Biochemist: The target is a carrier domain-containing protein from a Bacillota bacterium.

Target sequence: MIQCHITEILHKKFGVSDKLLIARNWDEPLTGNLFRFSGVDLAYLFFELELVFEMRITSHYLDSYGFCSINSIAEIIRRCITYPQSC

Starting minibinder: NELIPISEEQLERIEELAEEVIERASKKNSEIAERWKILGQLILGQIKQERKGGLEAFVISKKRLKEAIRILREALDILDNDDDDDDDDDQ

Computed backbone of the complex, before any changes:
């Protein structure tokens, strides 16, 4: 499950508490009051995800502003796995 | 570290910087420029999403605001040097 990989990175690399990473919070915006990420934190997460999933995520996936929650990020990664040529 | 409501003027400033980074990076065909474009898009996307939810709900720490401005300005400086590297010549 892609979301579990994302939560592991958030915990181990970004120090997010496991109590916050439960499935009920997977639609919460990372920049919101719960997680308090900045846009710079999102950029570091983006690049870390590329390393962990061994992929390039092209900038056009960001045109819809979909890199905002654990679930929306998981959808981007799922699309990149399904259509690696588009990455 | 204090959370404050961000003003429209501060949002416009960050937005303008992010849009400039995206525009300049889009004119280049390098991996470094693509990385800076992604940074700009992530910052811009967060701001535009918060505008849909209303500015009064958008809260950011002073530290995070200064960091966003700083890194966007650094991106512009790097993108400008990548275009105009005449001082590096020892011809």
């Amino acid at each position: 499950m892609i979301q579990c990989h994302i939560t592991e990175i958030l915990h181990k690399k970004f120090g997010v508490s496991d109590k916050l990473l439960i499935a009920r919070n997977w639609d919460e915006p990372l920049t919101g009051n719960l997680f308090r990420f900045s846009g710079v934190d999102l950029a570091y997460l983006f690049f870390e995800l590329e390393l962990v999933f061994e992929m390039r995520i092209t900038s056009h996936y960001l045109d819809s502003y979909g890199f905002c929650s654990i679930n929306s990020i998981a959808e981007i990664i799922r699309r990149c796995i399904t259509y690696p040529q588009s990455c | 570290n204090e959370l404050i409501p961000i003003s429209e003027e501060q949002l416009e400033r960050i937005e303008e910087l992010a849009e400039e980074v995206i525009e300049r990076a889009s004119k280049k065909n390098s991996e470094i420029a693509e990385r800076w474009k992604i940074l700009g898009q992530l910052i811009l996307g967060q701001i535009k999403q918060e505008r849909k939810g209303g500015l009064e709900a958008f809260v950011i720490s002073k530290k995070r605001l200064k960091e966003a401005i700083r890194i966007l300005r650094e991106a512009l400086d790097i993108l400008d040097n990548d275009d105009d590297d005449d001082d590096d010549d020892d011809q």

Structural biologist: All structures and outcomes here come from a prediction model, and real binding may differ.

Biochemist: Do the binder swaps Glu34Asp, Ile71Leu, Arg73Lys and Asp82Leu leave predicted binding intact?

Structural biologist: Yes, and they improve it, making this mutant the incumbent. The starting design has no reliable placement. Now Asp34 hydrogen-bonds to target Ser59, including its backbone, and Leu71 rests on target Val40. The other two make no lasting contact, and no single swap can take the credit.

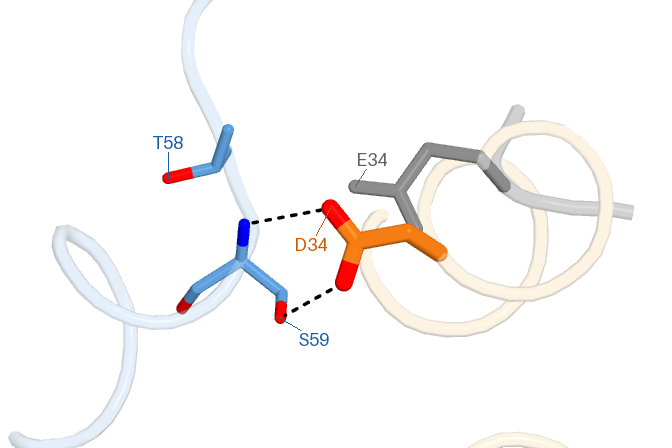
Glu34Asp beside target Thr58 and Ser59, with the old side chain gray, the new one orange and target residues blue. Here and below, any dashes link polar atoms that lie close in one sampled model; the discussion ignores those that don't recur across predictions.

Biochemist: Which is predicted to bind more tightly, the incumbent or a Leu44Val, Gly45Ala, Arg64Tyr mutant?

Structural biologist: The incumbent. The mutant has no convincing pose. Leu44 and Gly45 only graze target Tyr65, but Arg64 forms a salt bridge with target Asp41 that neutral tyrosine cannot replace.

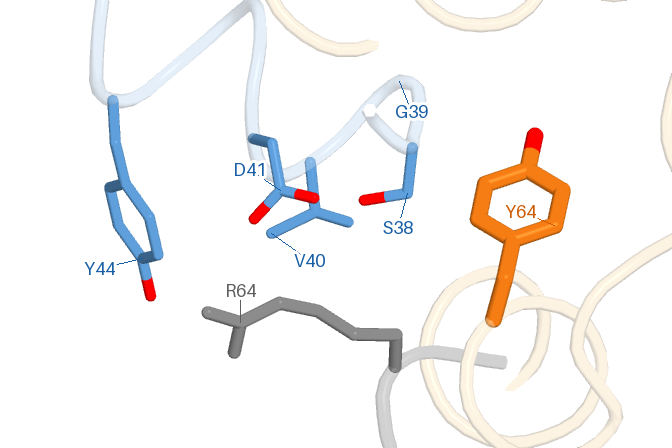
Arg64Tyr near target Val40, Asp41 and Tyr44.

Biochemist: Would Asn29Thr with Glu50Tyr bind more weakly or more strongly?

Structural biologist: More strongly, the model suggests, so both stay. Position 29 has no steady contact either way. Glu50 brushes target Thr31, while tyrosine also reaches target Phe37, though such light contacts explain little.

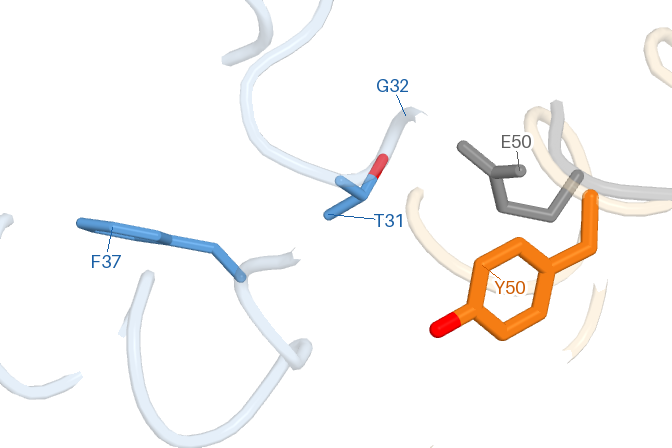
Glu50Tyr near target Thr31 and Phe37.

Biochemist: What affinity change is expected from Leu3Phe, Ile43Val, Gln49Tyr and Ala57Ser?

Structural biologist: A decrease. Phe3 leans more firmly on target Arg36, positions 43 and 49 still meet target Gly39 and Pro29, and 57 stays clear. The contacts don't explain the loss.

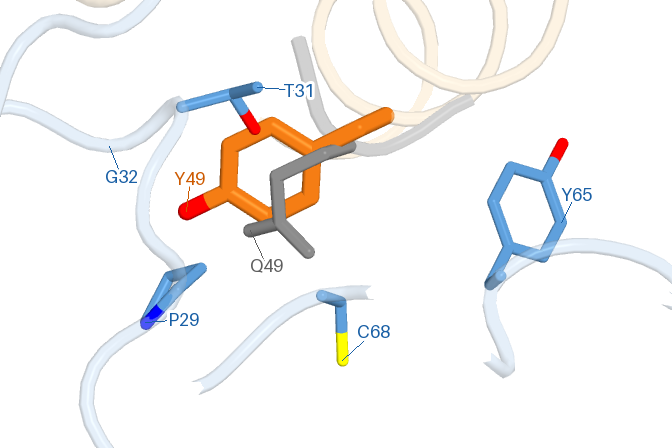
Gln49Tyr near target Pro29, Thr31 and Tyr65.

Biochemist: How should Ile38Arg, Leu39Glu and Ile43Gln affect complex formation?

Structural biologist: It is predicted to be strongly disfavoured, with no dependable pose. Ile38 sits against target Phe46, Ser59 and Leu62, Leu39 near target Ala43, and Ile43 on target Gly39. Charged and polar groups probably suit this largely greasy surface poorly.

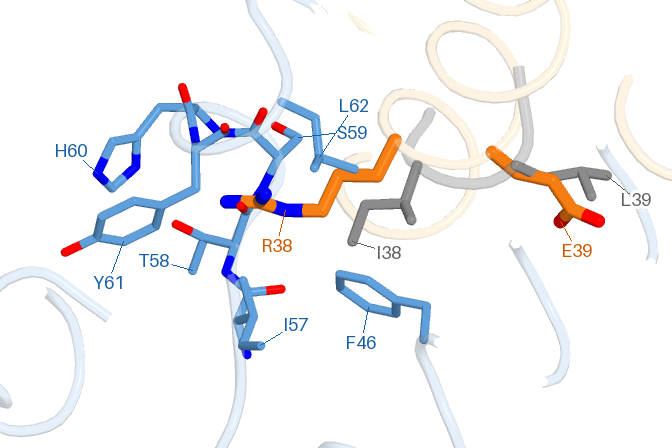
Ile38Arg and Leu39Glu overlaid on the earlier pose, near target Phe46, Ser59 and Leu62.

Biochemist: Does predicted binding survive Glu31Ile and Arg64Met intact?

Structural biologist: No, it is impaired. Ile31 still touches target Arg56 and Met64 target Val40, but the salt bridges to target Arg56 and Asp41 vanish. Hydrophobic contact seems a poor substitute for them.

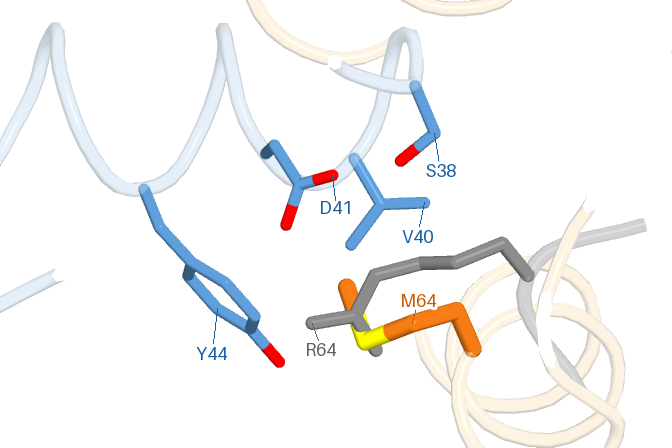
Arg64Met near target Ser38, Val40 and Asp41.

Biochemist: Compare Pro5Ile, Trp36Leu and Leu39Ile with the incumbent. Which should bind more tightly?

Structural biologist: The mutant, by prediction, and it takes over. Leu39 only skims target Ala43, whereas Ile39 nestles against target Phe47, a good nonpolar match. Binder Lys37 also gains a salt bridge to target Asp63, and binder Gln41 meets target Tyr65. Positions 5 and 36 lack steady contacts but could contribute indirectly.

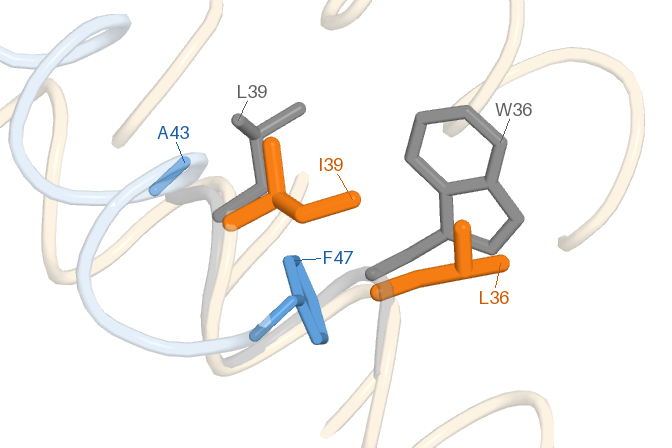
Leu39Ile and Trp36Leu with target Ala43 and Phe47.

Biochemist: Would Leu55Phe with Arg64Lys be a weaker or a stronger binder?

Structural biologist: Weaker, the model suggests. Loop position 55 shifts from target Asn33 to Gly32. Lys64 keeps the bridge to target Asp41 but loses arginine's packing on target Val40 and Tyr44, so charge alone may not suffice.

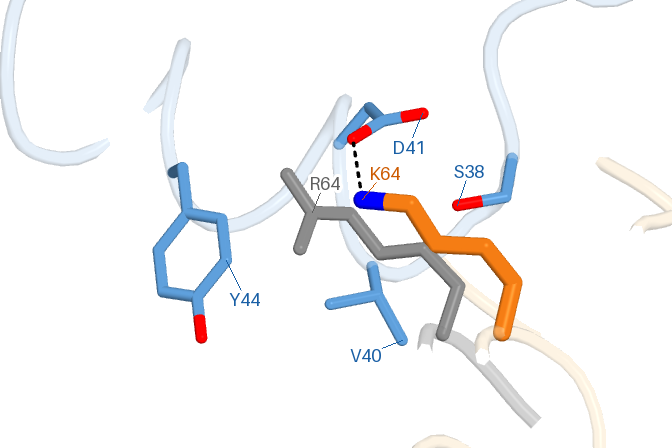
Arg64Lys near target Val40, Asp41 and Tyr44.

Biochemist: What is the expected affinity change for Glu8Lys with Gln46Asp?

Structural biologist: A large decrease. Position 8 makes no lasting contact. The shorter Asp46 keeps glutamine's hydrogen bond to the target Gly39 backbone but no longer reaches target Thr31. Binder Lys37 also loses its salt bridge, and binder Gln41 its bond to target Ser59.

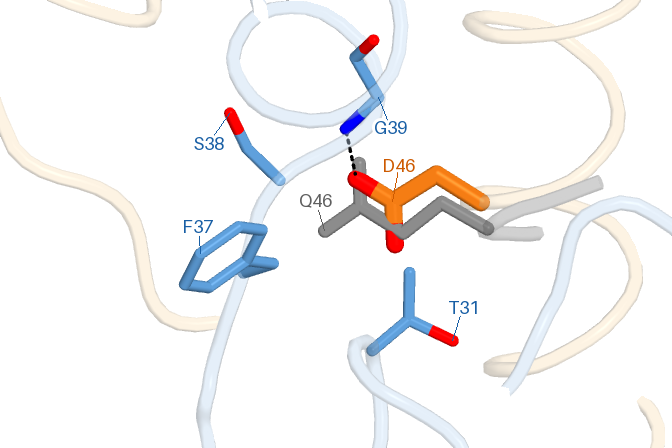
Gln46Asp near target Thr31, Ser38 and Gly39.

Biochemist: Predict the effect of Glu31Arg, Ile38Val, Leu44Glu and Gln46Asn on complex formation.

Structural biologist: It is predicted to be heavily disfavoured. Arg31 faces target Arg56, replacing attraction with likely repulsion. Val38 loses target Thr58, Glu44 leaves target Tyr65, and Asn46, like aspartate, falls short of target Thr31. Any of these could matter.

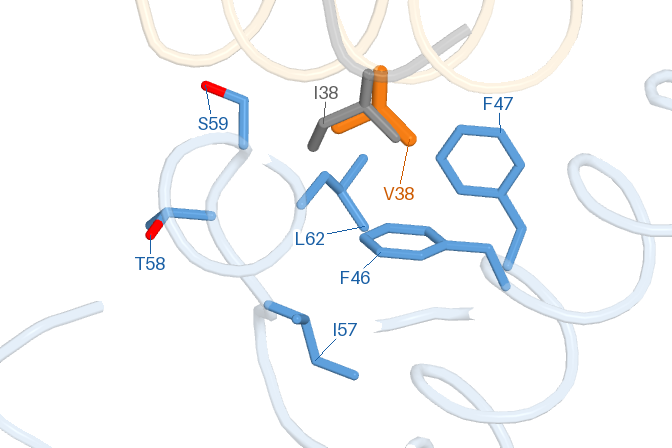
Ile38Val near target Phe46, Thr58 and Leu62.

Biochemist: Do Glu2Pro and Gly40Ala preserve predicted binding?

Structural biologist: Yes, and they improve it, giving a new incumbent. Neither position has a steady target contact before or after, and binder Gln41 and Gln46 even lose some contact. Alanine may stabilise the second helix better than glycine, but that is inference.

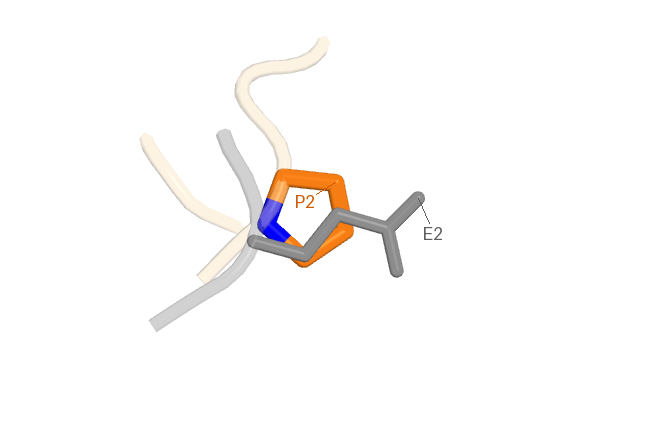
Glu2Pro, with no target residue close enough to draw.

Biochemist: Which should bind more tightly, the incumbent or an Arg24Lys, Thr29Asn mutant?

Structural biologist: Neither; they look equivalent in the model, so the incumbent stays. Both positions remain off the interface. Restoring Asn29 without apparent cost hints that Tyr50 supplied the earlier gain.

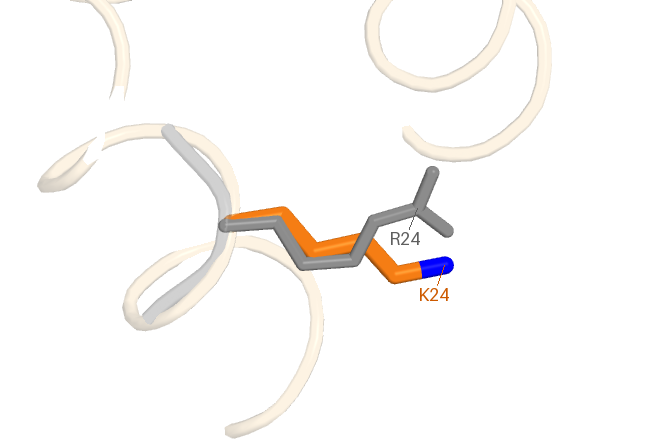
Arg24Lys, with no target residue close enough to draw.

Biochemist: Would Leu42Val with Ile43Tyr weaken or strengthen binding?

Structural biologist: Weaken it greatly, by prediction, leaving no reliable pose. Binder Leu42 sits among the target's Leu42, Ala43, Phe46, Leu62 and Phe67, a hydrophobic pocket that valine may underfill. Tyrosine may also crowd target Gly39 and Val40, which Ile43 just brushes.

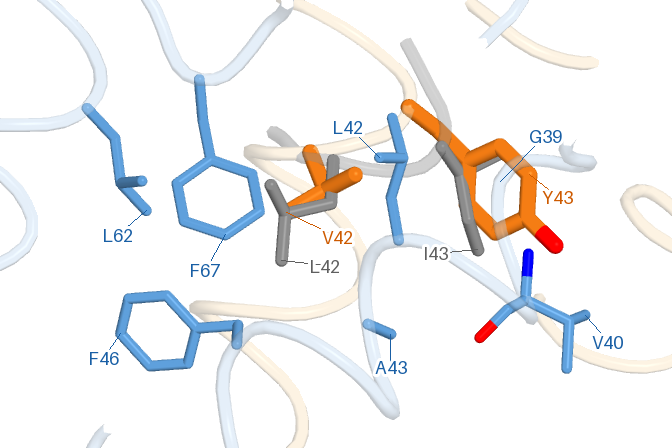
Leu42Val and Ile43Tyr near target Gly39, Phe46, Leu62 and Phe67.

Biochemist: What affinity change do you expect from Ile38Tyr and Lys48Val?

Structural biologist: A large decrease, and the pose becomes uncertain. Tyrosine is perhaps too bulky for Ile38's niche between target Phe46, Thr58, Ser59 and Leu62. Valine also removes the long Lys48 side chain that lies on target Tyr65.

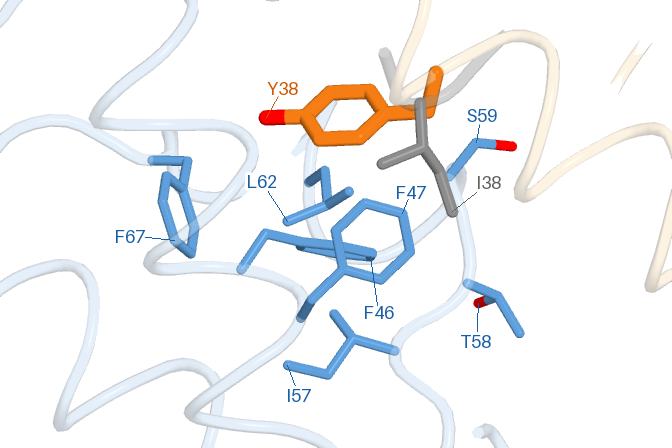
Ile38Tyr near target Phe46, Ser59 and Leu62.

Biochemist: How should complex formation respond to Asp34Glu, Arg35His, Gln46Arg and Glu67Asp?

Structural biologist: It is predicted to be strongly disfavoured, with no settled placement. All four original residues touch the target: Asp34 bonds to its Ser59, Arg35 pairs with its Glu50, Gln46 bonds to its Gly39, and Glu67 lies on its Val40. The blame cannot be divided.

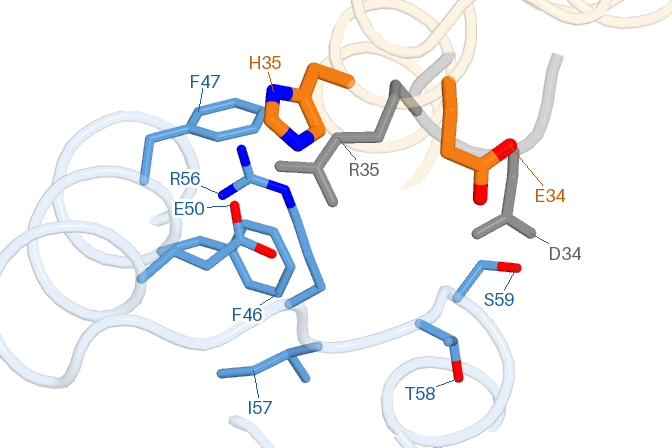
Arg35His and Asp34Glu near target Phe47, Glu50 and Ser59.

Biochemist: Do Ile43Leu and Gln49Val leave predicted binding intact?

Structural biologist: No, they impair it. Leu43 presses closer to target Gly39 and Val40, and Val49 keeps target Pro29. But despite a new backbone bond from binder Gly45 to target Thr31, binder Gln46 loses its hydrogen bond and binder Leu44 leaves target Tyr65, which may outweigh the gains.

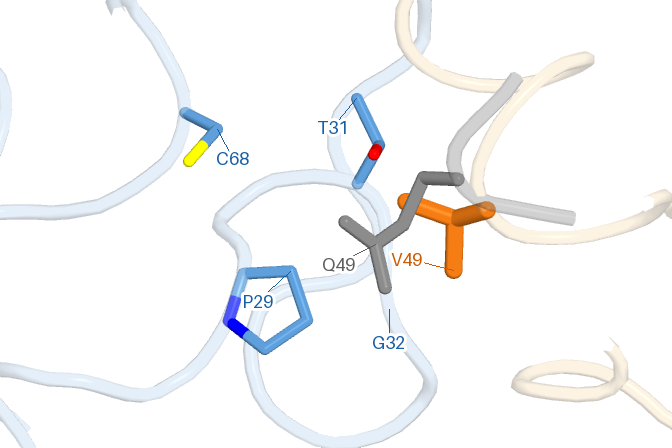
Gln49Val near target Pro29 and Thr31.

Biochemist: Compare Arg35Glu plus Leu55Met with the incumbent. Which is predicted to bind more tightly?

Structural biologist: The incumbent, by far. Glu35 keeps target Phe47 and turns an awkward like-charge approach to target Arg56 into a salt bridge, but gives up the bridge to target Glu50. Met55 loses target Asn33, and binder Lys37 loses target Asp63. The new pairing apparently cannot compensate.

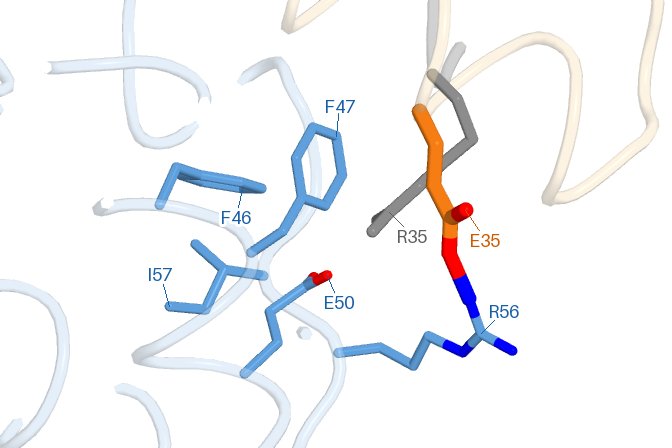
Arg35Glu near target Phe47, Glu50 and Arg56.

Biochemist: Would Arg35Ile with Lys48Tyr bind more weakly or more strongly?

Structural biologist: Much more weakly, the model suggests, with no trustworthy pose. Isoleucine could suit target Phe47 but cannot pair with target Glu50 as arginine does. Tyrosine replaces the lysine lying on target Tyr65, which may also contribute.

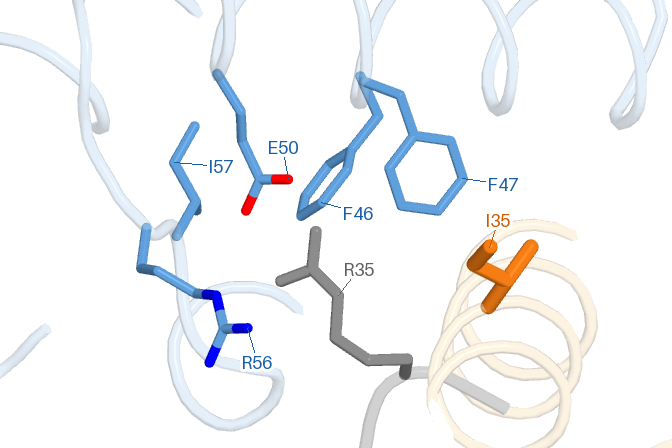
Arg35Ile near target Phe47, Glu50 and Arg56.

Biochemist: What is the expected affinity change for Leu42Ala, Leu44Pro, Gln46Leu and Glu67Asn?

Structural biologist: A large decrease, without a credible pose. Alanine probably leaves the hydrophobic pocket empty, proline may kink the helix beside target Tyr65, and leucine lacks an amide for bonding to target Gly39. Asparagine also shortens the side chain resting on target Val40.

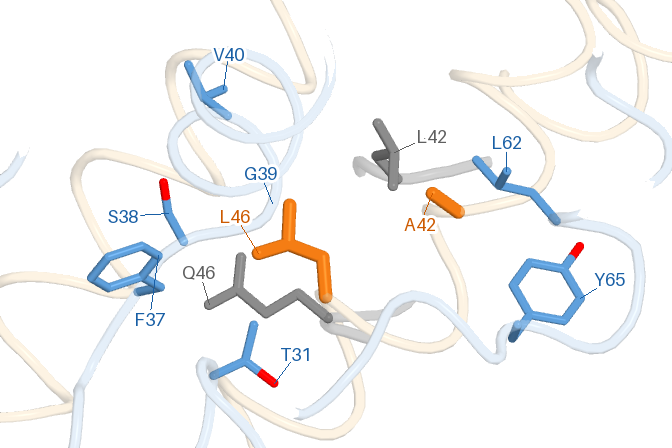
Leu42Ala and Gln46Leu overlaid on the earlier pose, near target Thr31, Gly39 and Leu62.

Biochemist: Which design comes out best overall?

Structural biologist: The Glu2Pro, Gly40Ala mutant, which also carries Pro5Ile, Asn29Thr, Glu34Asp, Trp36Leu, Leu39Ile, Glu50Tyr, Ile71Leu, Arg73Lys and Asp82Leu. It is predicted to bind far better than the start, with a confidently modelled interface.

Its sequence: NPLIIISEEQLERIEELAEEVIERASKKTSEIADRLKIIAQLILGQIKQYRKGGLEAFVISKKRLKEAIRLLKEALDILDNLDDDDDDDDQ

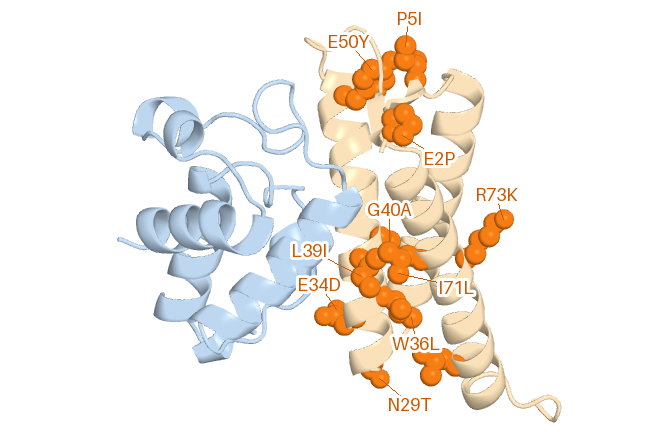
The final complex, with the target pale blue, the binder pale orange and side chains changed from the start as orange spheres.

Biochemist: What does this target want from a binder?

Structural biologist: The predictions favour a helix with medium-sized aliphatic side chains, Ile38, Ile39 and Leu42, against the target's patch of Phe46, Phe47, Leu62 and Phe67. Around that core they favour matched charges: binder Glu31, Arg35, Lys37 and Arg64 opposite target Arg56, Glu50, Asp63 and Asp41, respectively. Binder Asp34 and Gln46 supply hydrogen bonds to target Ser59 and Gly39. Binder Leu44 and Lys48 cover target Tyr65, while binder Glu67 and Leu71 cover target Val40.

Since the swaps come in groups, each preference is an inference. Still, the predictions argue against charging, shrinking or enlarging the core, reversing or removing the paired charges, shortening Gln46, and replacing Arg64, even with lysine.